# An antibody Fv against a bacterial single-stranded DNA-binding protein

Let's begin with the surface our antibody covers: a set of beta strands and adjoining loops on a bacterial single-stranded DNA-binding protein, where tyrosines and small nonpolar side chains lie among acids and arginines.

Here is the target: MSYIVRTGNLASTPELRQGEHGPYTYARVIVSDRIRQEDGSYADGPAVAYDVAVSGNQATNLVDAAQMGGNIRVTFAGRYRVTEYRGEQGSRIQHEVNADEVAVSLRGQTVRVITPSTSETGD

And here is the starting antibody: VH: QVQLVQSGAEVKKPGSSVKVSCKASGYTFTNYSINWVRQAPGQGLEYLGIIYPLVGYTNYNEKFKGRVTITADKSTSTAYMELSSLRSEDTAVYYCARSFGTGLGGDRRLDVWGQGTMVTVSS VL: DVVMTQSPLSLPVTLGQPASISCRSSQSVESWFGFTLLYWFQQRPGQSPRRLIYQVSNRDSGVPDRFSGSGSGTDFTLKISRVEAEDVGVYYCMQFYPPPYTFGQGTKLEIK

In silico complex, binder last:
Amino acid sequence: MSYIVRTGNLASTPELRQGEHGPYTYARVIVSDRIRQEDGSYADGPAVAYDVAVSGNQATNLVDAAQMGGNIRVTFAGRYRVTEYRGEQGSRIQHEVNADEVAVSLRGQTVRVITPSTSETGD
Amino acid sequence: QVQLVQSGAEVKKPGSSVKVSCKASGYTFTNYSINWVRQAPGQGLEYLGIIYPLVGYTNYNEKFKGRVTITADKSTSTAYMELSSLRSEDTAVYYCARSFGTGLGGDRRLDVWGQGTMVTVSS
Amino acid sequence: DVVMTQSPLSLPVTLGQPASISCRSSQSVESWFGFTLLYWFQQRPGQSPRRLIYQVSNRDSGVPDRFSGSGSGTDFTLKISRVEAEDVGVYYCMQFYPPPYTFGQGTKLEIK
């Protein structure tokens, strides 16, 4: 079991679910690395889809952020499993992550922090 | 009054291409993926591939790799499936269907289907 | 590719009697996260498919409670407790794990 940290864009709005141990969601994050070419220029590498499991308040907050912001960019960190599926047309790779942390990336987007519990008690 | 409305029936010659449209209404187009499924006459269902319109990410059934292209136009809420190098065995009804929830645990997969588009490939 | 095998392929049933449709996958369709991504669809004559059951046993909104799904591992079942005339059509199981996503061959339910 490896550990991974990657940053990419949500493929669409994840669905919030309620489980025995609280809220959870599964999000597909599309990651492309910038690849330096022989001539010194940069190009996008292939898009890789990660299926990221998120639990608790992070799941609720991720779903809320996606509903408000649309195509948001996130960083996730967690335990990582790669499963290969072989077929007649070649291999397909499944990238699955059980996230310890999901965060909104500050690259190319602005974030305003809201502290809801303070709002409920203040006024 | 969620709807997926597909373009009309087509008759094509072997070796040509077909492009089927799927116009969505009644929901936020970029919150859902669009999936394509076909059904040959008197036969079962066959999955072709998926697009996430928000980010443009696609994934195809490898059986059709190199022949299928799925696109989406966010401004018109319309997805397209193009199949090239048509053969007689490509004669089928082609369906679009939407899915909500981007991860593996989504419970709204293929919840709304278009009416289908008959594509006939004959010489 | 995961092969989904349905049995029977043709199912004549007397009105009011139960019906049972089997679906067997060639490998597990359970994700690492513990979800079994097995779905059931109904296609009435001349219509588009309609989702009945998601994730083995959960009925979709508007699906009558005479429909139930069950199973685990590689063996899954759709049951109709009392068949009604409107239940005529073809029933498909489908897996969403792993790609490519695949359907069973279909089971044609008919009233005899």
């Amino acid at each position: 079991m490896s550990y991974i940290v990657r940053t990419g864009n949500l493929a669409s709005t994840p669905e919030l679910r309620q489980g025995e141990h609280g809220p959870y969601t599964y999000a597909r994050v599309i990651v492309s690395d910038r690849i330096r070419q022989e001539d010194g220029s940069y190009a996008d590498g292939p898009a890789v889809a990660y299926d990221v499991a998120v639990s608790g308040n992070q799941a609720t907050n991720l779903v809320d952020a996606a509903q408000m912001g649309g195509n948001i960019r996130v960083t996730f960190a967690g335990r990582y499993r790669v499963t290969e599926y072989r077929g007649e047309q070649g291999s397909r790779i499944q990238h699955e992550v059980n996230a310890d942390e999901v965060a909104v990336s500050l690259r190319g987007q602005t974030v305003r922090v809201i502290t809801p519990s303070t709002s409920e008690t203040g006024d | 009054q969620v709807q997926l409305v597909q373009s009309g029936a087509e008759v094509k010659k072997p070796g040509s291409s077909v492009k089927v449209s799927c116009k969505a209404s009644g929901y936020t187009f970029t919150n859902y993926s669009i999936n394509w499924v076909r059904q040959a006459p008197g036969q079962g269902l066959e999955y072709l591939g998926i697009i996430y319109p928000l980010v443009g990410y696609t994934n195809y059934n490898e059986k059709f790799k190199g022949r299928v292209t799925i696109t989406a136009d966010k401004s018109t809420s319309t997805a397209y499936m193009e199949l090239s190098s048509l053969r007689s065995e490509d004669t089928a009804v082609y369906y679009c269907a939407r899915s909500f929830g981007t991860g593996l645990g989504g419970d709204r997969r293929l919840d709304v289907w278009g009416q289908g588009t008959m594509v006939t490939v004959s010489s | 590719d995961v092969v989904m095998t349905q049995s029977p392929l043709s199912l004549p049933v007397t009105l009011g009697q139960p019906a049972s449709i089997s679906c067997r996958s060639s490998q597990s369709v359970e994700s690492w996260f513990g979800f079994t991504l097995l779905y059931w669809f109904q296609q009435r004559p001349g219509q588009s498919p309609r989702r009945l059951i998601y994730q083995v046993s959960n009925r979709d909104s508007g699906v009558p409670d005479r429909f139930s799904g069950s199973g685990s591992g590689t063996d899954f079942t759709l049951k109709i407790s009392r068949v009604e005339a409107e239940d005529v059509g073809v029933y498909y199981c489908m897996q969403f794990y792993p790609p490519p996503y695949t359907f069973g061959q279909g089971t044609k339910l008919e009233i005899k």

Numbering is sequential along each chain, and I label antibody residues heavy or light. All structures and outcomes here are computed predictions, untested by experiment. We compare each variant with the parent, meaning the best design so far.

## Arginine in place of heavy Phe100

Arginine in place of heavy Phe100, in CDR-H3, is predicted to bind better. The phenylalanine rests against target Glu15, whereas arginine hydrogen-bonds to the backbone of target Thr13, and packing extends elsewhere in the heavy chain. A positive hydrogen-bond donor plausibly suits this loop, with its acidic side chain. We carry the change forward.

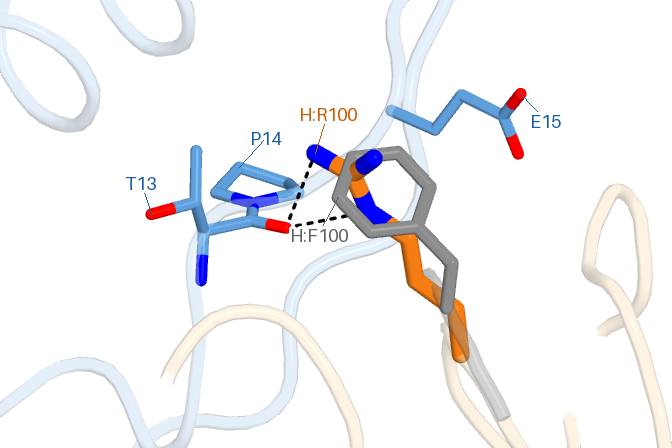
Arginine (orange) in place of heavy Phe100 (gray), with target Thr13, Pro14 and Glu15 in blue. These views use one predicted model apiece and draw its polar contacts as dashes; the text goes by what most predictions agree on, which may be fewer bonds.

## Isoleucine in place of heavy Arg100

Isoleucine in place of heavy Arg100 is computed to be highly unfavorable. Its side chain cannot supply the hydrogen bond to target Thr13, which may contribute, but no reliable binding arrangement emerges for us to inspect. Arginine stays.

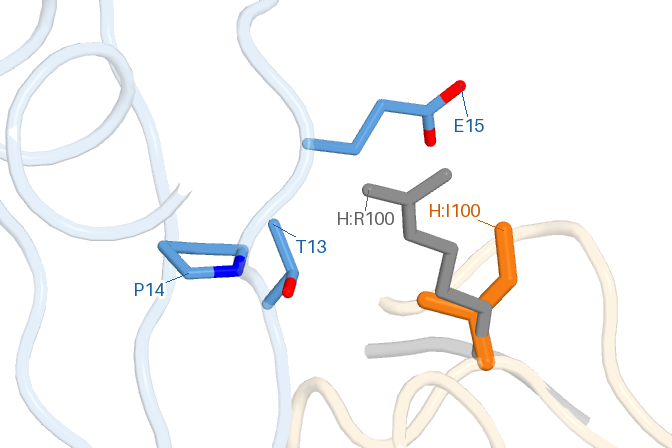
Isoleucine in place of heavy Arg100, beside target Thr13, Pro14 and Glu15.

## Alanine in place of heavy Tyr57

Over in CDR-H2, alanine in place of heavy Tyr57 is predicted to destabilize the complex severely. The tyrosine covers target Ile30, Ala47 and Ala49, and without it the antibody's placement becomes uncertain. A methyl group is probably too small for that nonpolar patch, so we keep the ring.

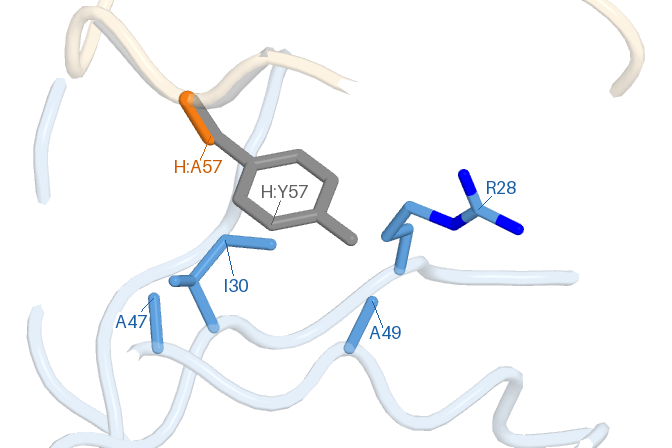
Alanine in place of heavy Tyr57, overlaid on the parent's pose, with target Arg28, Ile30, Ala47 and Ala49.

## Glutamate in place of heavy Arg108

With glutamate in place of heavy Arg108, in CDR-H3, predicted binding is about the same. Yet a salt bridge to target Glu15 gives way to two neighboring negative charges, and heavy Leu104 loses some packing. The light chain gains a little, but the contacts don't really explain this tolerance. The parent stands.

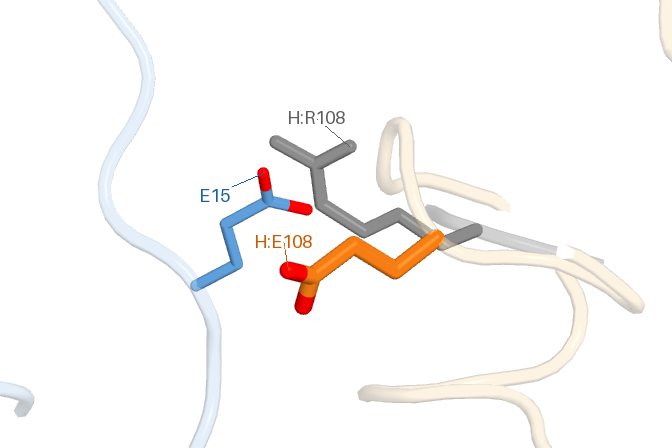
Glutamate in place of heavy Arg108, next to target Glu15.

## Phenylalanine in place of heavy Tyr52

Phenylalanine in place of heavy Tyr52, in CDR-H2, is predicted to bind worse. Both rings lie against target Ala11 and Arg28, but only tyrosine hydrogen-bonds to that arginine. This points to the hydroxyl as useful, and we retain it.

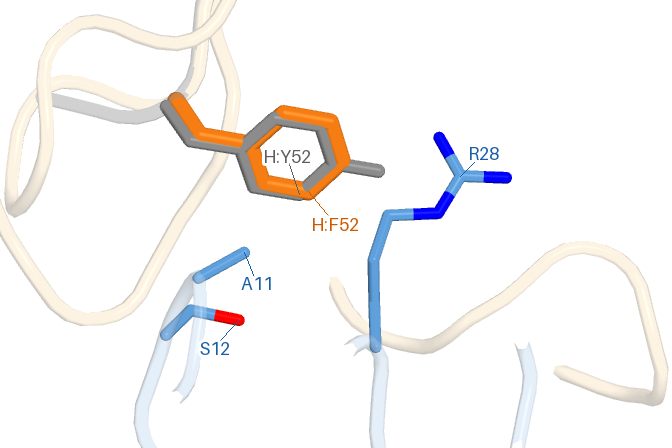
Phenylalanine in place of heavy Tyr52, with target Ala11, Ser12 and Arg28.

## Serine in place of heavy Gly103

Back in CDR-H3, serine in place of heavy Gly103 is predicted to stabilize the complex greatly. Glycine only grazes target Arg28 and Asp51. Serine hydrogen-bonds to target Asp51 through both backbone and side chain, bonds to target Glu96, and sits against target Gln94. A small hydroxyl seems well suited to bridging the two acids. This variant becomes the parent.

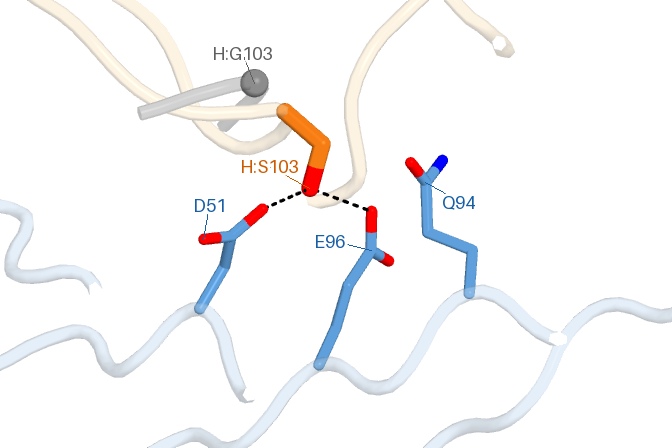
Serine in place of heavy Gly103, among target Asp51, Gln94 and Glu96.

## Isoleucine in place of light Pro98

Isoleucine in place of light Pro98, in CDR-L3, is computed to be roughly neutral. Either residue contacts target Tyr85. Elsewhere, light Trp32 gains contacts while heavy Ser103 loses its bond to target Glu96, so the effects may cancel. We stay with the parent.

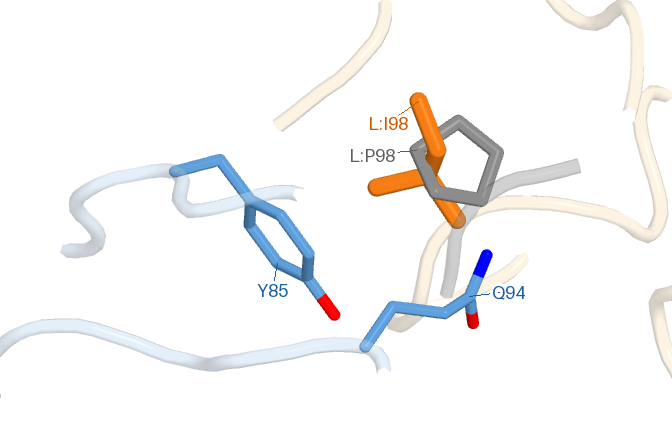
Isoleucine in place of light Pro98, near target Tyr85 and Gln94.

## Serine in place of light Phe33

Put serine in place of light Phe33, in CDR-L1, and the antibody is predicted to bind far worse. The parent's ring nestles against target Tyr26, Ala53 and Asn98, while the variant cannot be placed with confidence. Presumably a small polar group cannot replace that broad nonpolar contact. Phenylalanine remains.

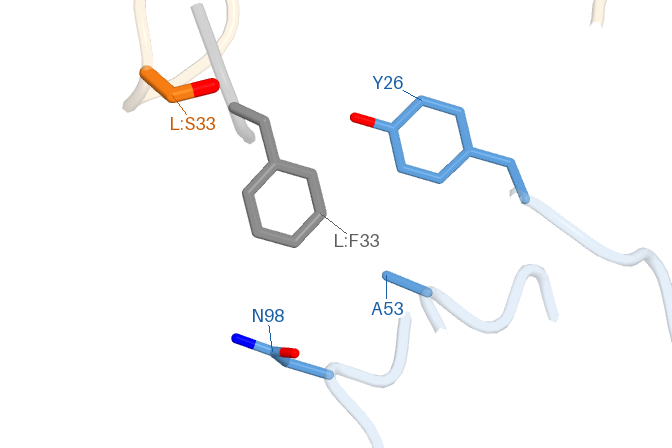
Serine in place of light Phe33, overlaid on the parent's pose, with target Tyr26, Ala53 and Asn98.

## Glutamate in place of heavy Leu104

Glutamate in place of heavy Leu104, in CDR-H3, is predicted to destabilize the complex sharply. Leucine fits against target Tyr26, Asp51, Val52, Ala53 and Glu96. We have no dependable structure for the variant, but burying a charge there, beside two acids, is likely costly. We set it aside.

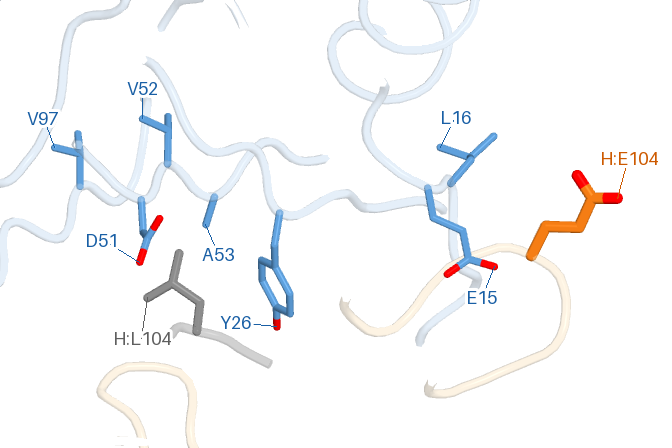
Glutamate in place of heavy Leu104, overlaid on the parent's pose, near target Tyr26, Asp51, Val52 and Ala53.

## Leucine in place of heavy Arg100

Leucine in place of heavy Arg100 is predicted to bind much worse. In this parent, arginine bonds to target Thr13 and also leans on target Glu15. Leucine offers neither a side-chain donor nor a charge and, like isoleucine, leaves the binding geometry unresolved. We keep arginine.

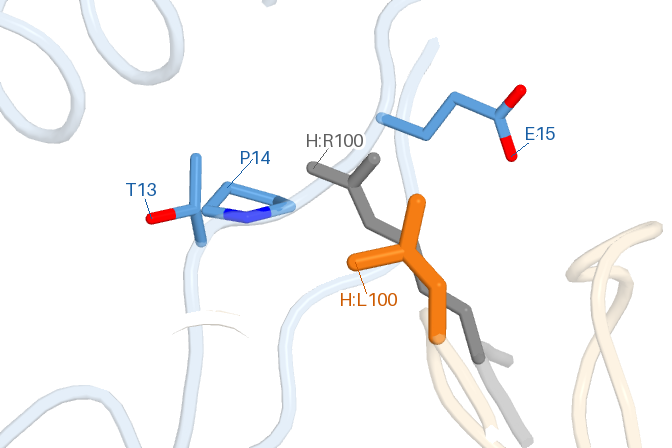
Leucine in place of heavy Arg100, beside target Thr13, Pro14 and Glu15.

## Lysine in place of heavy Leu104

Lysine in place of heavy Leu104 is computed to be strongly unfavorable. You might expect target Asp51 and Glu96 to welcome it, but no convincing complex results. Since both charges fare badly, leucine's nonpolar fit against target Tyr26, Val52 and Ala53 is probably what matters. Leucine stays.

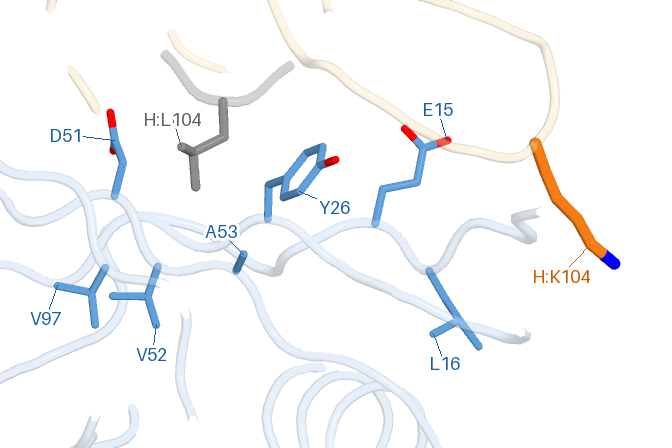
Lysine in place of heavy Leu104, overlaid on the parent's pose, near target Tyr26, Asp51, Val52 and Ala53.

## Phenylalanine in place of light Pro98

Phenylalanine in place of light Pro98 is computed to be favorable. Proline touches only target Tyr85, while phenylalanine also reaches target Thr83 and Gln94. Next door, light Tyr97 gains a backbone hydrogen bond to target Gln94 and loses a bond to target Arg81. Isoleucine made little difference here, so the ring's reach may count for more than nonpolar character alone. We adopt this change.

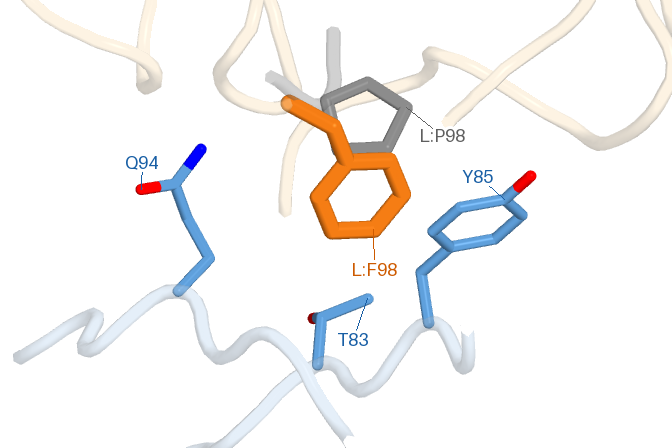
Phenylalanine in place of light Pro98, with target Thr83, Tyr85 and Gln94.

## Asparagine in place of heavy Thr102

Asparagine in place of heavy Thr102, in CDR-H3, is predicted to bind about as well as the parent. Threonine lies along target Tyr26, Ala27, Arg28 and Asp51. Asparagine packs less widely but hydrogen-bonds to the backbone of target Ala27, apparently an even trade. Threonine is retained.

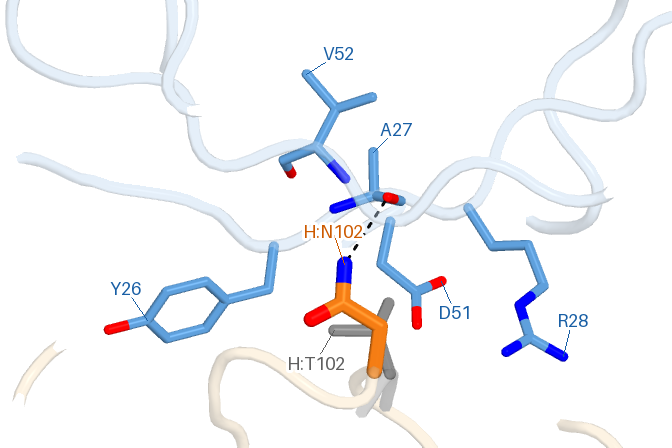
Asparagine in place of heavy Thr102, near target Tyr26, Ala27, Arg28 and Asp51.

## Serine in place of heavy Arg100

Serine in place of heavy Arg100 is predicted to destabilize the complex greatly. It loses the bond to target Thr13 and scarcely reaches target Glu15. Although new hydrogen bonds appear elsewhere, heavy Ser103 loses bonds to target Asp51 and Glu96, suggesting that the disturbance spreads along the loop. The parent is unchanged.

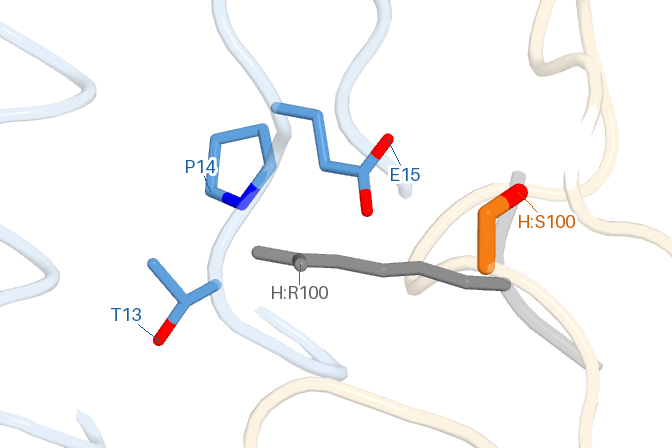
Serine in place of heavy Arg100, beside target Thr13, Pro14 and Glu15.

## Alanine in place of heavy Arg100

With alanine in place of heavy Arg100, the antibody is predicted to bind worse. Alanine makes no lasting contact where arginine meets target Thr13 and Glu15, and heavy Ser103 again loses its bond to target Glu96. Why this costs less than serine is unclear from the contacts. We leave it behind.

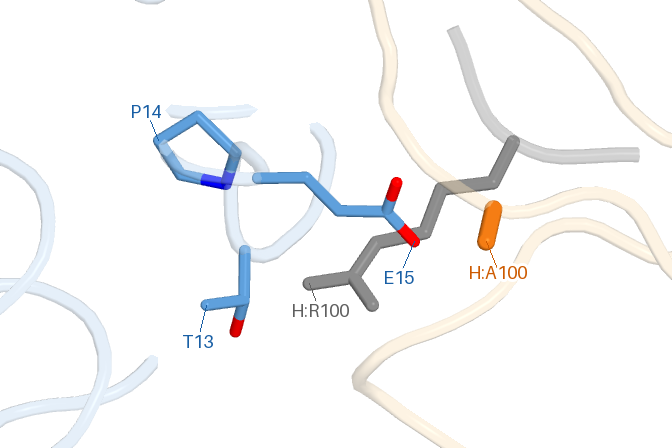
Alanine in place of heavy Arg100, with target Thr13, Pro14 and Glu15.

## Lysine in place of heavy Thr102

Lysine in place of heavy Thr102 is computed to be very unfavorable. Threonine's packing dwindles to a glancing contact with target Tyr26, and heavy Ser103 loses its hydrogen bonds to both target acids. Given that asparagine is tolerated, lysine may be too long, or its charge unwelcome near target Arg28. We keep threonine.

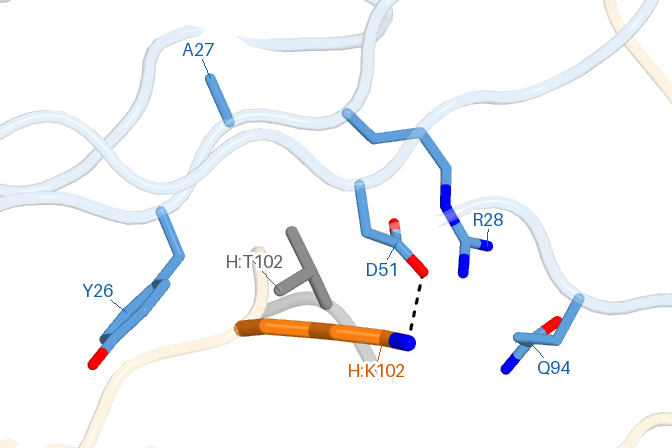
Lysine in place of heavy Thr102, near target Tyr26, Ala27, Arg28 and Asp51.

## Histidine in place of heavy Arg100

Histidine in place of heavy Arg100 is predicted to bind worse. Its ring settles against target Pro14 and Glu15 but lacks the bond to target Thr13, and heavy Ser103 loses part of its hydrogen bonding. Packing alone apparently cannot stand in for arginine, which remains.

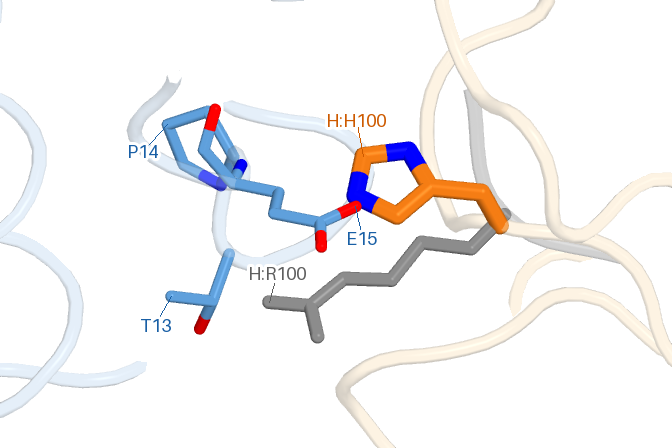
Histidine in place of heavy Arg100, beside target Thr13, Pro14 and Glu15.

## What this target wants

The best design combines arginine in place of heavy Phe100, serine in place of heavy Gly103 and phenylalanine in place of light Pro98. It is predicted to bind far better than the start, with a confidently modelled interface.

Here is its sequence: VH: QVQLVQSGAEVKKPGSSVKVSCKASGYTFTNYSINWVRQAPGQGLEYLGIIYPLVGYTNYNEKFKGRVTITADKSTSTAYMELSSLRSEDTAVYYCARSRGTSLGGDRRLDVWGQGTMVTVSS VL: DVVMTQSPLSLPVTLGQPASISCRSSQSVESWFGFTLLYWFQQRPGQSPRRLIYQVSNRDSGVPDRFSGSGSGTDFTLKISRVEAEDVGVYYCMQFYFPPYTFGQGTKLEIK

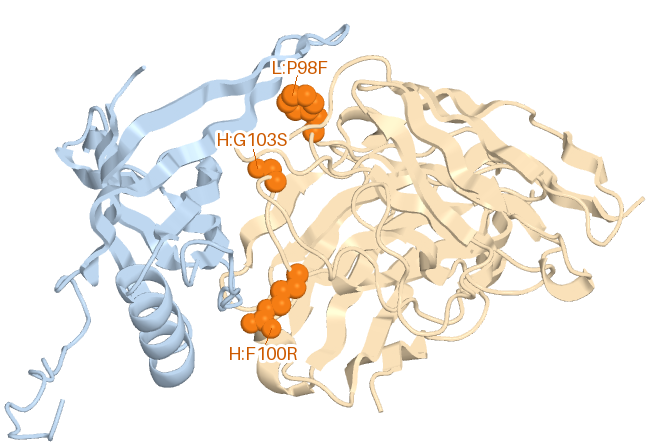
The whole final complex, with the target pale blue, the antibody pale orange and side chains that differ from the start as orange spheres.

So what do the predictions favor? In the heavy chain's CDR-H3, they favor arginine at 100 to reach the backbone of target Thr13, a compact neutral residue at 102, serine at 103 to bridge target Asp51 and Glu96, and nonpolar leucine at 104.

Around that loop they favor aromatic rings: heavy Tyr52 with its hydroxyl toward target Arg28, heavy Tyr57 over the patch around target Ile30, light Phe33 against target Tyr26, and light Phe98 across target Thr83, Tyr85 and Gln94.

They argue against shrinking heavy Tyr57 or light Phe33, putting either charge at heavy 104 or lysine at heavy 102, and every alternative tried for heavy Arg100. Charge pairing alone is a poor guide, since reversing heavy Arg108 hardly matters. On this surface, the predictions favor close packing supported by well-placed hydrogen bonds.